The target was a bacterial ArsR family transcriptional regulator.

Target sequence: MEYGDQLEDILKTLNNLFSEDDFDILSSFFKAFAHPLRLKILLILYLAKDKKICVSNLVDLLGVSQPNVSQHLFILRSAGLVECERDKNFVCYTLRSHFAERIIELLLRERKCNIETDKGD

Starting minibinder sequence: MSIEEVYKEMLETLEKLSKKIEKVKNPKIKRRAKLWYKQLKRVAEAYEDYVFAVEDNPKNYSEKDIEKIMGDNQVDFAKLANKLIRIIEEEQ

In silico complex, binder last:
């Protein structure tokens, strides 16, 4: 197989799997991850499992202002990473992207692996 | 423009675009338009959630805090709405 034929096969595979719209949406999805506070929020929501975490809980846990937390939740909600539930006087959030959950699981697995390696005898 | 007026305009835009999408005949263009409509709707839903959060605790939000979210949202919403309009116009 000529090298040029291999490159055409790669491009064909890429174009069959992804549209340009898919790359735009994936880019926006990952931009929502790319902030220290948003990463912390996502990890908190993951560790809480299916329990709803209200905005006030995040304020207390993170030690930052409510407008700041709300701004970051707005970004996460817009990108589809979290879901909001309004129960009477509470605005609470859960992690609702299966893809985001898998990314967080991979991150946690790599962190636990590195800790175990550093515990070498 | 108030936080409520921004949301009302977003809902009006979503309704108009939803109606235009239903009239799209080319199934490839229609499917693509529905994809971007979903993204646009997420921005509107995120804004609605923010409005409720402010209404629940108004003393916790300054005018500057609210103006920032309104501005960022209006830019994001306009970009997605324009993208969606261009996709629908490809049927011509």
């Amino acid at each position: 197989m000529e090298y040029g034929d291999q490159l055409e096969d790669i491009l064909k595979t890429l174009n069959n799997l992804f549209s340009e719209d898919d790359f735009d949406i994936l880019s926006s999805f990952f931009k929502a991850f790319a902030h220290p506070l948003r990463l912390k929020i996502l990890l908190i929501l993951y560790l809480a499992k299916d329990k709803k975490i209200c905005v006030s809980n995040l304020v207390d846990l993170l030690g930052v202002s409510q407008p700041n937390v709300s701004q970051h939740l707005f970004i996460l909600r817009s990108a589809g990473l979290v879901e909001c539930e309004r129960d009477k006087n509470f605005v609470c959030y859960t992690l609702r992207s299966h893809f985001a959950e898998r990314i967080i699981e991979l991150l946690l697995r790599e962190r636990k692996c590195n800790i175990e390696t550093d515990k070498g005898d | 423009m108030s936080i409520e007026e921004v949301y009302k305009e977003m809902l009006e835009t979503l309704e108009k675009l939803s109606k235009k999408i239903e009239k799209v005949k080319n199934p490839k263009i229609k499917r693509r338009a529905k994809l971007w409509y979903k993204q646009l709707k997420r921005v509107a839903e995120a804004y609605e959630d923010y409005v409720f959060a402010v209404e629940d605790n108004p003393k916790n939000y300054s005018e500057k805090d609210i103006e920032k979210i309104m501005g960022d949202n209006q830019v994001d919403f306009a970009k997605l709405a324009n993208k969606l309009i261009r996709i629908i116009e490809e049927e011509q």

All structures and effects on binding described here were computed from models, not measured.

## Mutant 1: A53D

The predicted consequence of A53D was weakened binding. In the starting binder, A53 on helix 2 only grazed the target's S70 and V91. With aspartate there, the binder could not be placed reliably on the target, leaving no new contacts to explain the loss. The starting design remained the current lead.

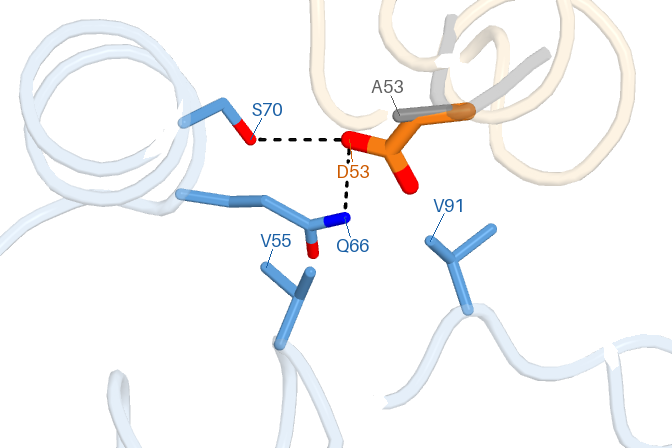
A53D near target V55, Q66, S70 and V91, with the old side chain in gray, the new one in orange and target residues in blue. Only one of the repeated predictions is pictured each time, with dashes for its possible hydrogen bonds; the description keeps to bonds found in a majority of the models.

## Mutant 2: D49F/K83D

D49F/K83D gave a large loss in predicted affinity and was discarded. D49 on helix 2 had formed a salt bridge with target R77, and K83 on helix 3 had paired with target D21 and D24. No dependable pose emerged for the mutant. Removing the first charge and reversing the second probably spoiled the electrostatic match, though their shares could not be separated.

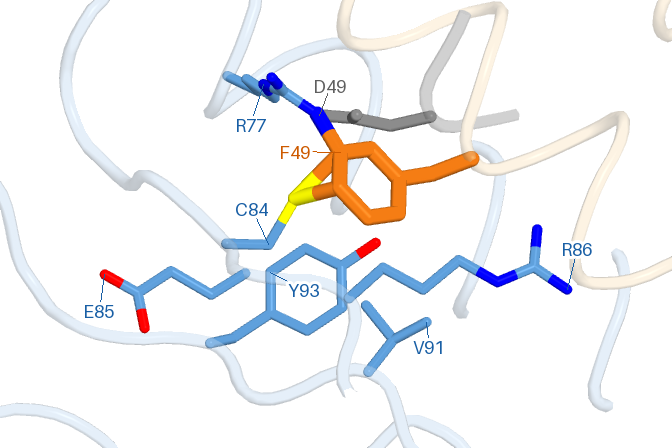
D49F with target R77, C84, R86, V91 and Y93.

## Mutant 3: A46I/A53G

Relative to the current lead, A46I/A53G made the modelled interaction much weaker, and the binder's placement became uncertain. A46 on helix 2 had nestled against target F74, R77 and S78, where branched isoleucine may not fit. Glycine at 53 removed a lightly contacting methyl group and may also have loosened the helix. Neither replacement was kept.

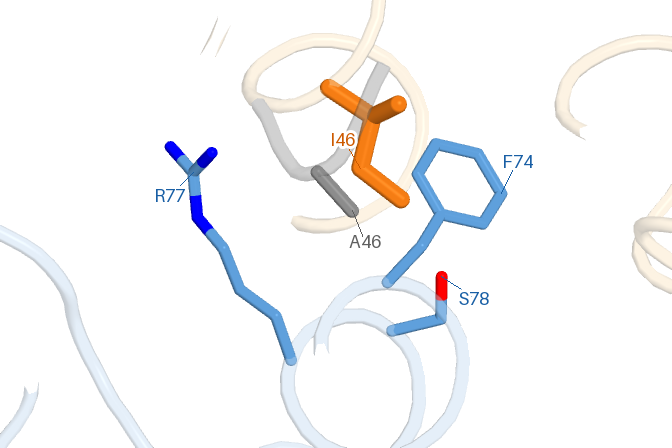
A46I beside target F74, R77 and S78.

## Mutant 4: V43P/D56S

Predicted binding improved after V43P/D56S, both on helix 2. V43 had brushed target F74 and S78, while proline brushed only S78. D56 had skimmed target N89 and V91, whereas serine settled against N89.

Elsewhere, binder R42 gained a hydrogen bond to the backbone of target A79, the backbone of binder E48 bonded to target R86, and binder F52 reached target V91. Proline can bend a helix, so a small adjustment of helix 2 may have helped, but neither replacement was tested alone. This mutant became the current lead.

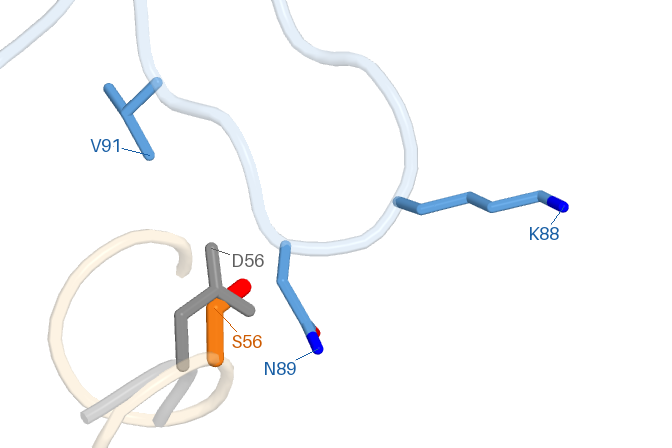
D56S near target K88, N89 and V91.

## Mutant 5: Y50F/A53D

With Y50F/A53D applied, binding was predicted to be enhanced. On losing its hydroxyl, the ring at binder position 50 exchanged contact with target S70 for target F74, a suitable hydrophobic partner. D53 rested against target V91, which alanine had hardly reached, and binder N57 gained a hydrogen bond to the backbone of target N89.

Both replacements were carried forward. Since A53D alone had hurt the starting design, either its effect depended on its neighbours or Y50F outweighed its cost.

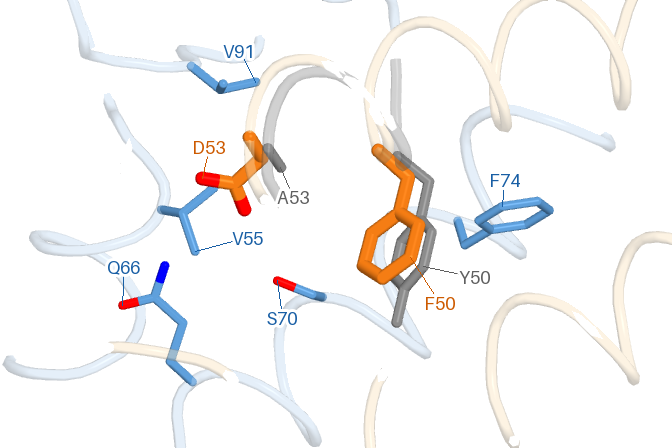
Y50F/A53D with target Q66, S70, F74 and V91.

## Mutant 6: F52V

Carrying F52V, the binder was expected to bind less strongly. F52 on helix 2 had spanned target R86, N89 and V91, but the smaller valine reached only R86. Binder Y47, F50 and I69 also lost contact with target F74, suggesting that the ring helped seat the wider interface. Phenylalanine was retained.

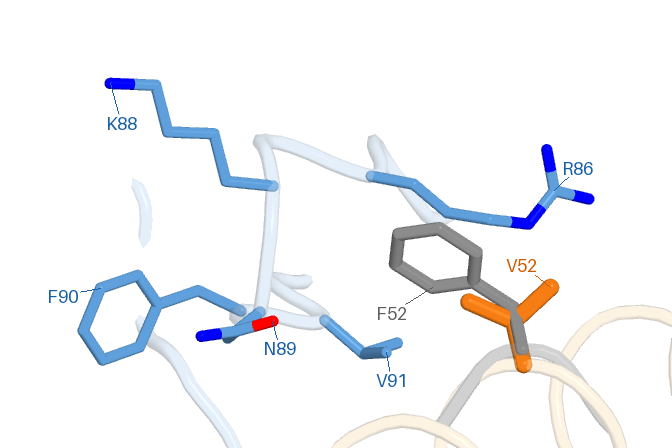
F52V facing target R86, N89 and V91.

## Mutant 7: N60Y/K83Y

N60Y/K83Y resulted in roughly preserved binding in the prediction. In the binder's loop, Y60 still lay against target Q66 but lacked asparagine's hydrogen bond. Y83 gave up lysine's salt bridge with target D24 and only grazed D21 and D24. Neither polar contact seemed essential, although opposing effects could have cancelled. The current lead was unchanged.

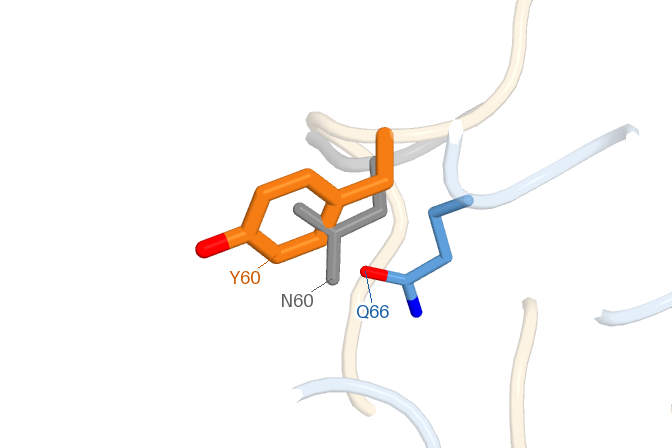
N60Y next to target Q66.

## Mutant 8: I69Q

I69Q brought a gain in predicted affinity. On helix 3, isoleucine had leaned on target Q71 and F74. Glutamine instead lay against target S70 and Q71 and hydrogen-bonded to both, so its amide apparently suited this polar patch better.

Binder P43 also closed onto target F74 and S78, and binder E48 onto target R86. In exchange, binder Y47 and F50 left target F74, and binder R32 lost its packing against target D21. This mutant became the current lead.

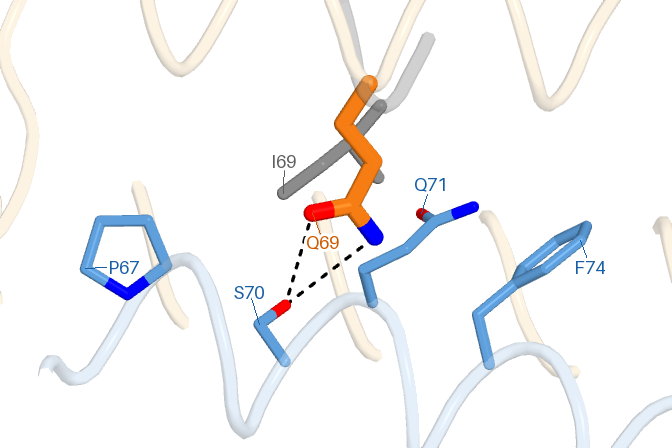
I69Q among target P67, S70, Q71 and F74.

## Mutant 9: D49P/Y61L

Compared with the current lead, D49P/Y61L made the computed interaction far weaker. D49 had formed salt bridges with target R77 and R86 and touched C84, while proline made no lasting contact and may have distorted helix 2. In the loop, Y61 had covered target Q66, P67 and S70 and hydrogen-bonded to S70, but leucine kept only P67. The binder also shifted on the target. Either replacement could have been responsible, and both were dropped.

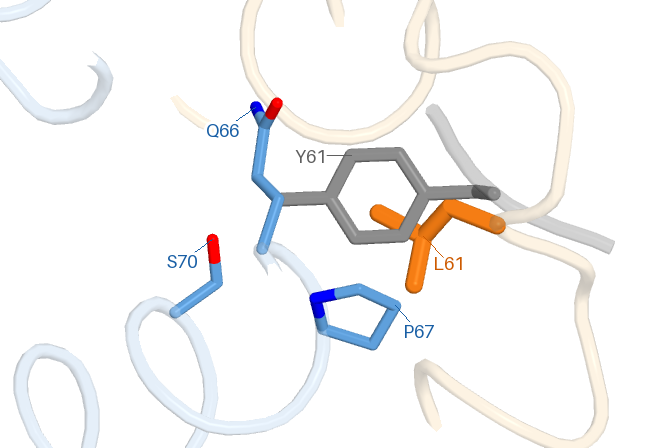
Y61L beside target Q66, P67 and S70.

## Mutant 10: K23E

Modelled binding remained comparable after K23E. Neither lysine nor glutamate at this helix 1 position made persistent contact with the target, which probably explains why reversing the charge mattered little. Binder Q69 lost its packing against target S70 without evident cost. The replacement was not adopted.

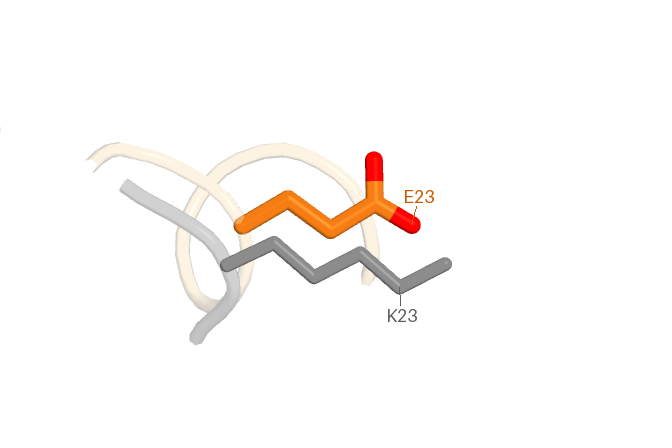
K23E, with no target residue close enough to be drawn.

## Mutant 11: R42W/E45Y

With R42W/E45Y in helix 2, predicted binding was sharply reduced. R42 had lain along target S78, A79 and G80, near the like-charged R96, and tryptophan contacted S78, G80 and R96. Y45 touched target R77 but could not reproduce glutamate's salt bridge. Farther away, binder Q69 lost its hydrogen bond to target S70, hinting that the added bulk unsettled the fit. The pair was rejected.

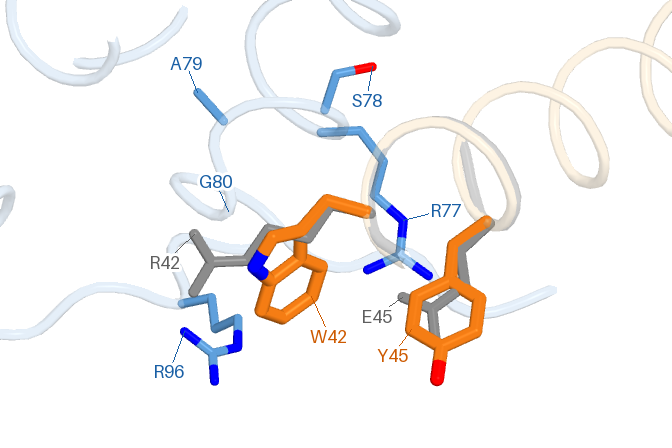
R42W/E45Y with target R77, S78, A79, G80 and R96.

## Mutant 12: Q39R

Once given Q39R, the binder was predicted to hold the target less strongly. Both side chains at this helix 2 position rested on target I25, while binder R32 took over from binder L35 in packing against target D21. A charge beside hydrophobic I25 may have been unfavourable, but the contacts offered no clear cause. Q39 stayed.

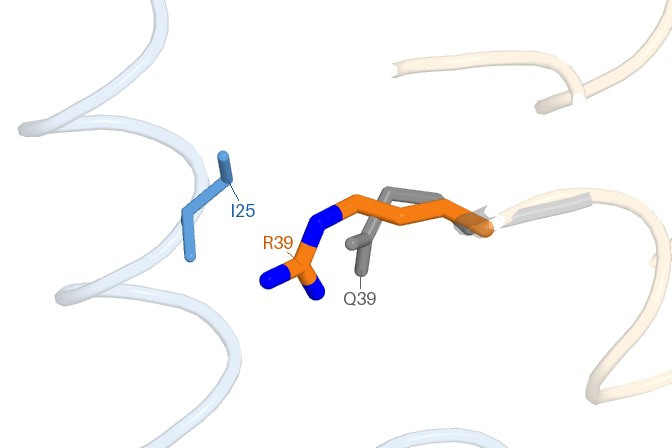
Q39R next to target I25.

## Mutant 13: D65Q

The computed effect of D65Q was greatly weakened binding. On helix 3, glutamine lay against target P67 just as aspartate had, so the local contact did not explain the drop. The losses appeared elsewhere: binder P43 parted from target F74 and S78, and binder Y61 from target Q66. The current lead kept D65.

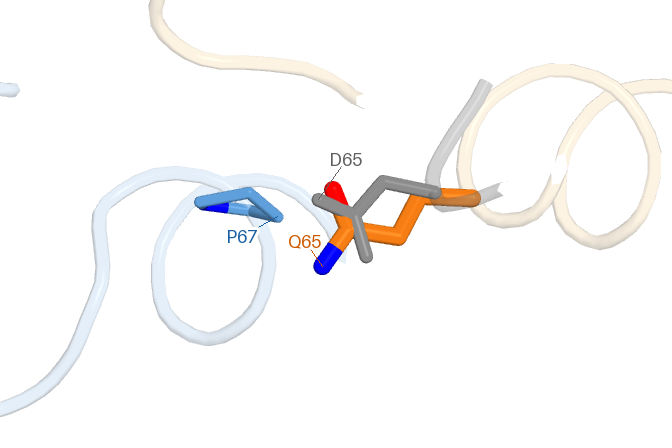
D65Q beside target P67.

## Mutant 14: Q69H/K83N

Q69H/K83N, both on helix 3, led to a large loss of predicted affinity and was set aside. Histidine touched target F74 instead of hydrogen-bonding to S70 and Q71, and N83 lost the salt bridge with target D24. Because that bridge had seemed dispensable in N60Y/K83Y, position 69 was the likelier cause, though it was not isolated here.

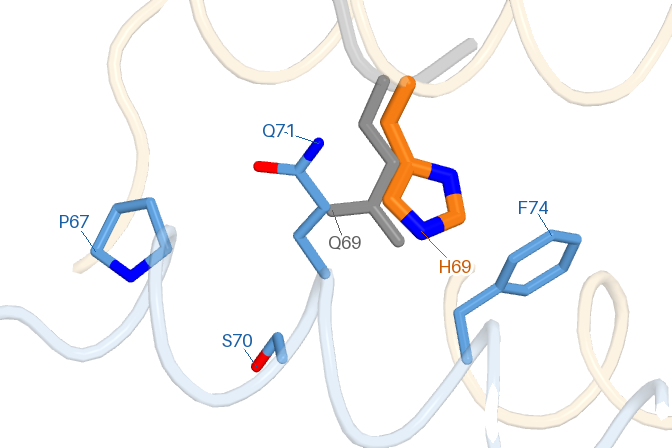
Q69H with target P67, S70, Q71 and F74.

## Mutant 15: N73H

Against the current lead, N73H made the predicted interaction much weaker. N73 on helix 3 had hydrogen-bonded to target Q71 and contacted F74, and histidine kept only the latter. Nearby, binder Q69 let go of target S70 and bonded to the backbone of target P67. The larger ring seemed to disturb a shared hydrogen-bond network, and asparagine was retained.

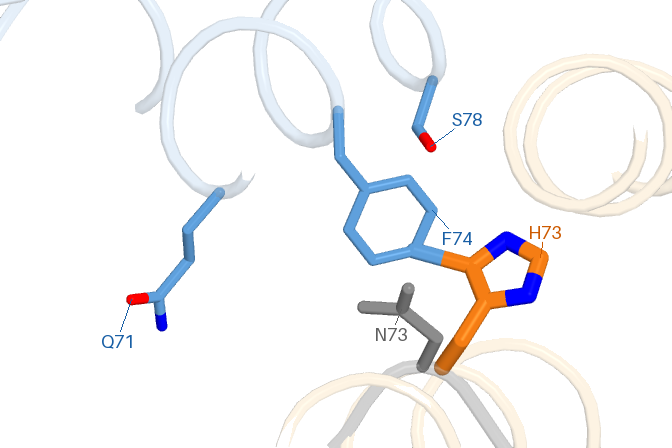
N73H near target Q71, F74 and S78.

## Mutant 16: A46E/F52R

Computed binding deteriorated severely after A46E/F52R, and no reliable complex was obtained. Glutamate may have crowded the space that A46 occupied against target F74 and R77, as suspected for isoleucine. Arginine at 52 removed the ring lying on target R86 and V91 and probably put a positive charge near R86. Neither was carried forward.

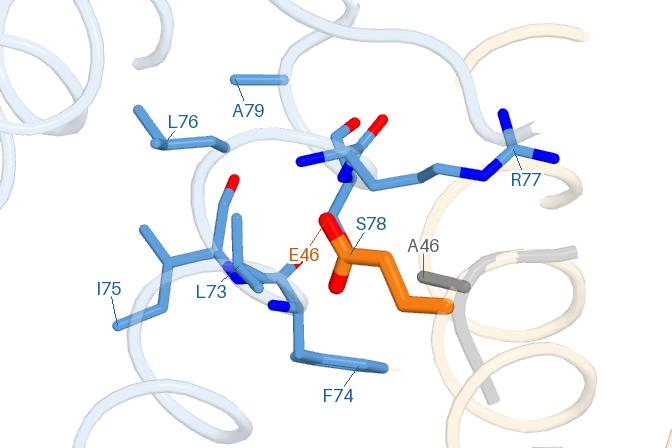
A46E laid onto the earlier design's pose, with target F74, R77 and S78.

## Mutant 17: E45D

With E45D in place, binding was expected to be maintained. Glutamate on helix 2 had formed a salt bridge with target R77, which the shorter aspartate scarcely reached. That bridge apparently added little, perhaps because binder D49 also paired with R77. The current lead stood.

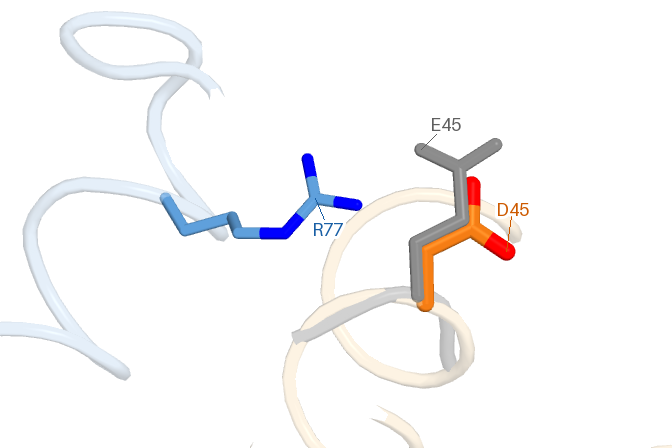
E45D beside target R77.

## Mutant 18: R42E/D53L

Bearing R42E/D53L, the binder was predicted to bind far less strongly, and its pose could not be established. Glutamate at 42 might have suited the positive charge of target R96, but it replaced an arginine that fitted along target S78, A79 and G80. D53 had contacted target V91 and by now hydrogen-bonded to target Q66, a bond that a leucine side chain cannot make. Which change mattered more was unresolved, and both were discarded.

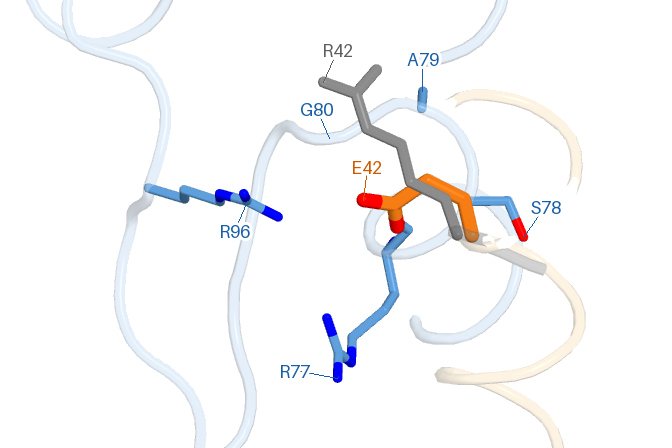
R42E laid onto the earlier design's pose, with target S78, A79, G80 and R96.

## The final design

The best design was mutant 8, carrying V43P/Y50F/A53D/D56S/I69Q. Its predicted binding was far better than that of the starting design, and its interface was modelled with confidence.

Final sequence: MSIEEVYKEMLETLEKLSKKIEKVKNPKIKRRAKLWYKQLKRPAEAYEDFVFDVESNPKNYSEKDIEKQMGDNQVDFAKLANKLIRIIEEEQ

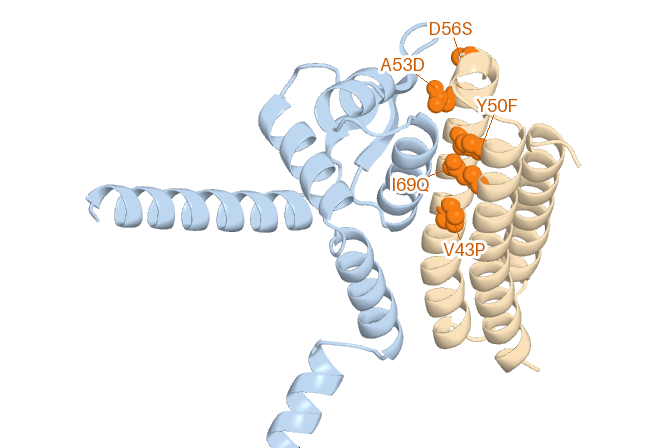
The final complex, with the target in pale blue, the binder in pale orange and side chains that differ from the start as orange spheres.

## What this target wants from a binder

On binder helix 2, the predictions favored an acidic D49 paired with target R77 and R86, a small A46 against target F74 and R77, and an aromatic F52 across target R86 and V91. Of these, only position 52 was tested alone. P43 with S56, and F50 with D53, were favored as pairs. Binder R32, L35, W36 and Q39 covered the target patch of D21, D24 and I25, where only position 39 was varied and glutamine fared better than arginine.

On helix 3, the predictions favored amides at binder positions 69 and 73, hydrogen-bonded to the target's S70 and Q71 patch, and aspartate over glutamine at binder position 65. Binder Y61 supported this region from the loop.

The changes to avoid, on these predictions, were shrinking binder F52, introducing Q39R or D65Q, and putting histidine at position 73. Paired replacements also argued against histidine at 69, enlarging A46, removing the charge of D49 and replacing R42 with tryptophan or glutamate. By contrast, K23E, E45D and N60Y/K83Y were tolerated, so not every salt bridge or hydrogen bond in the model needed preserving.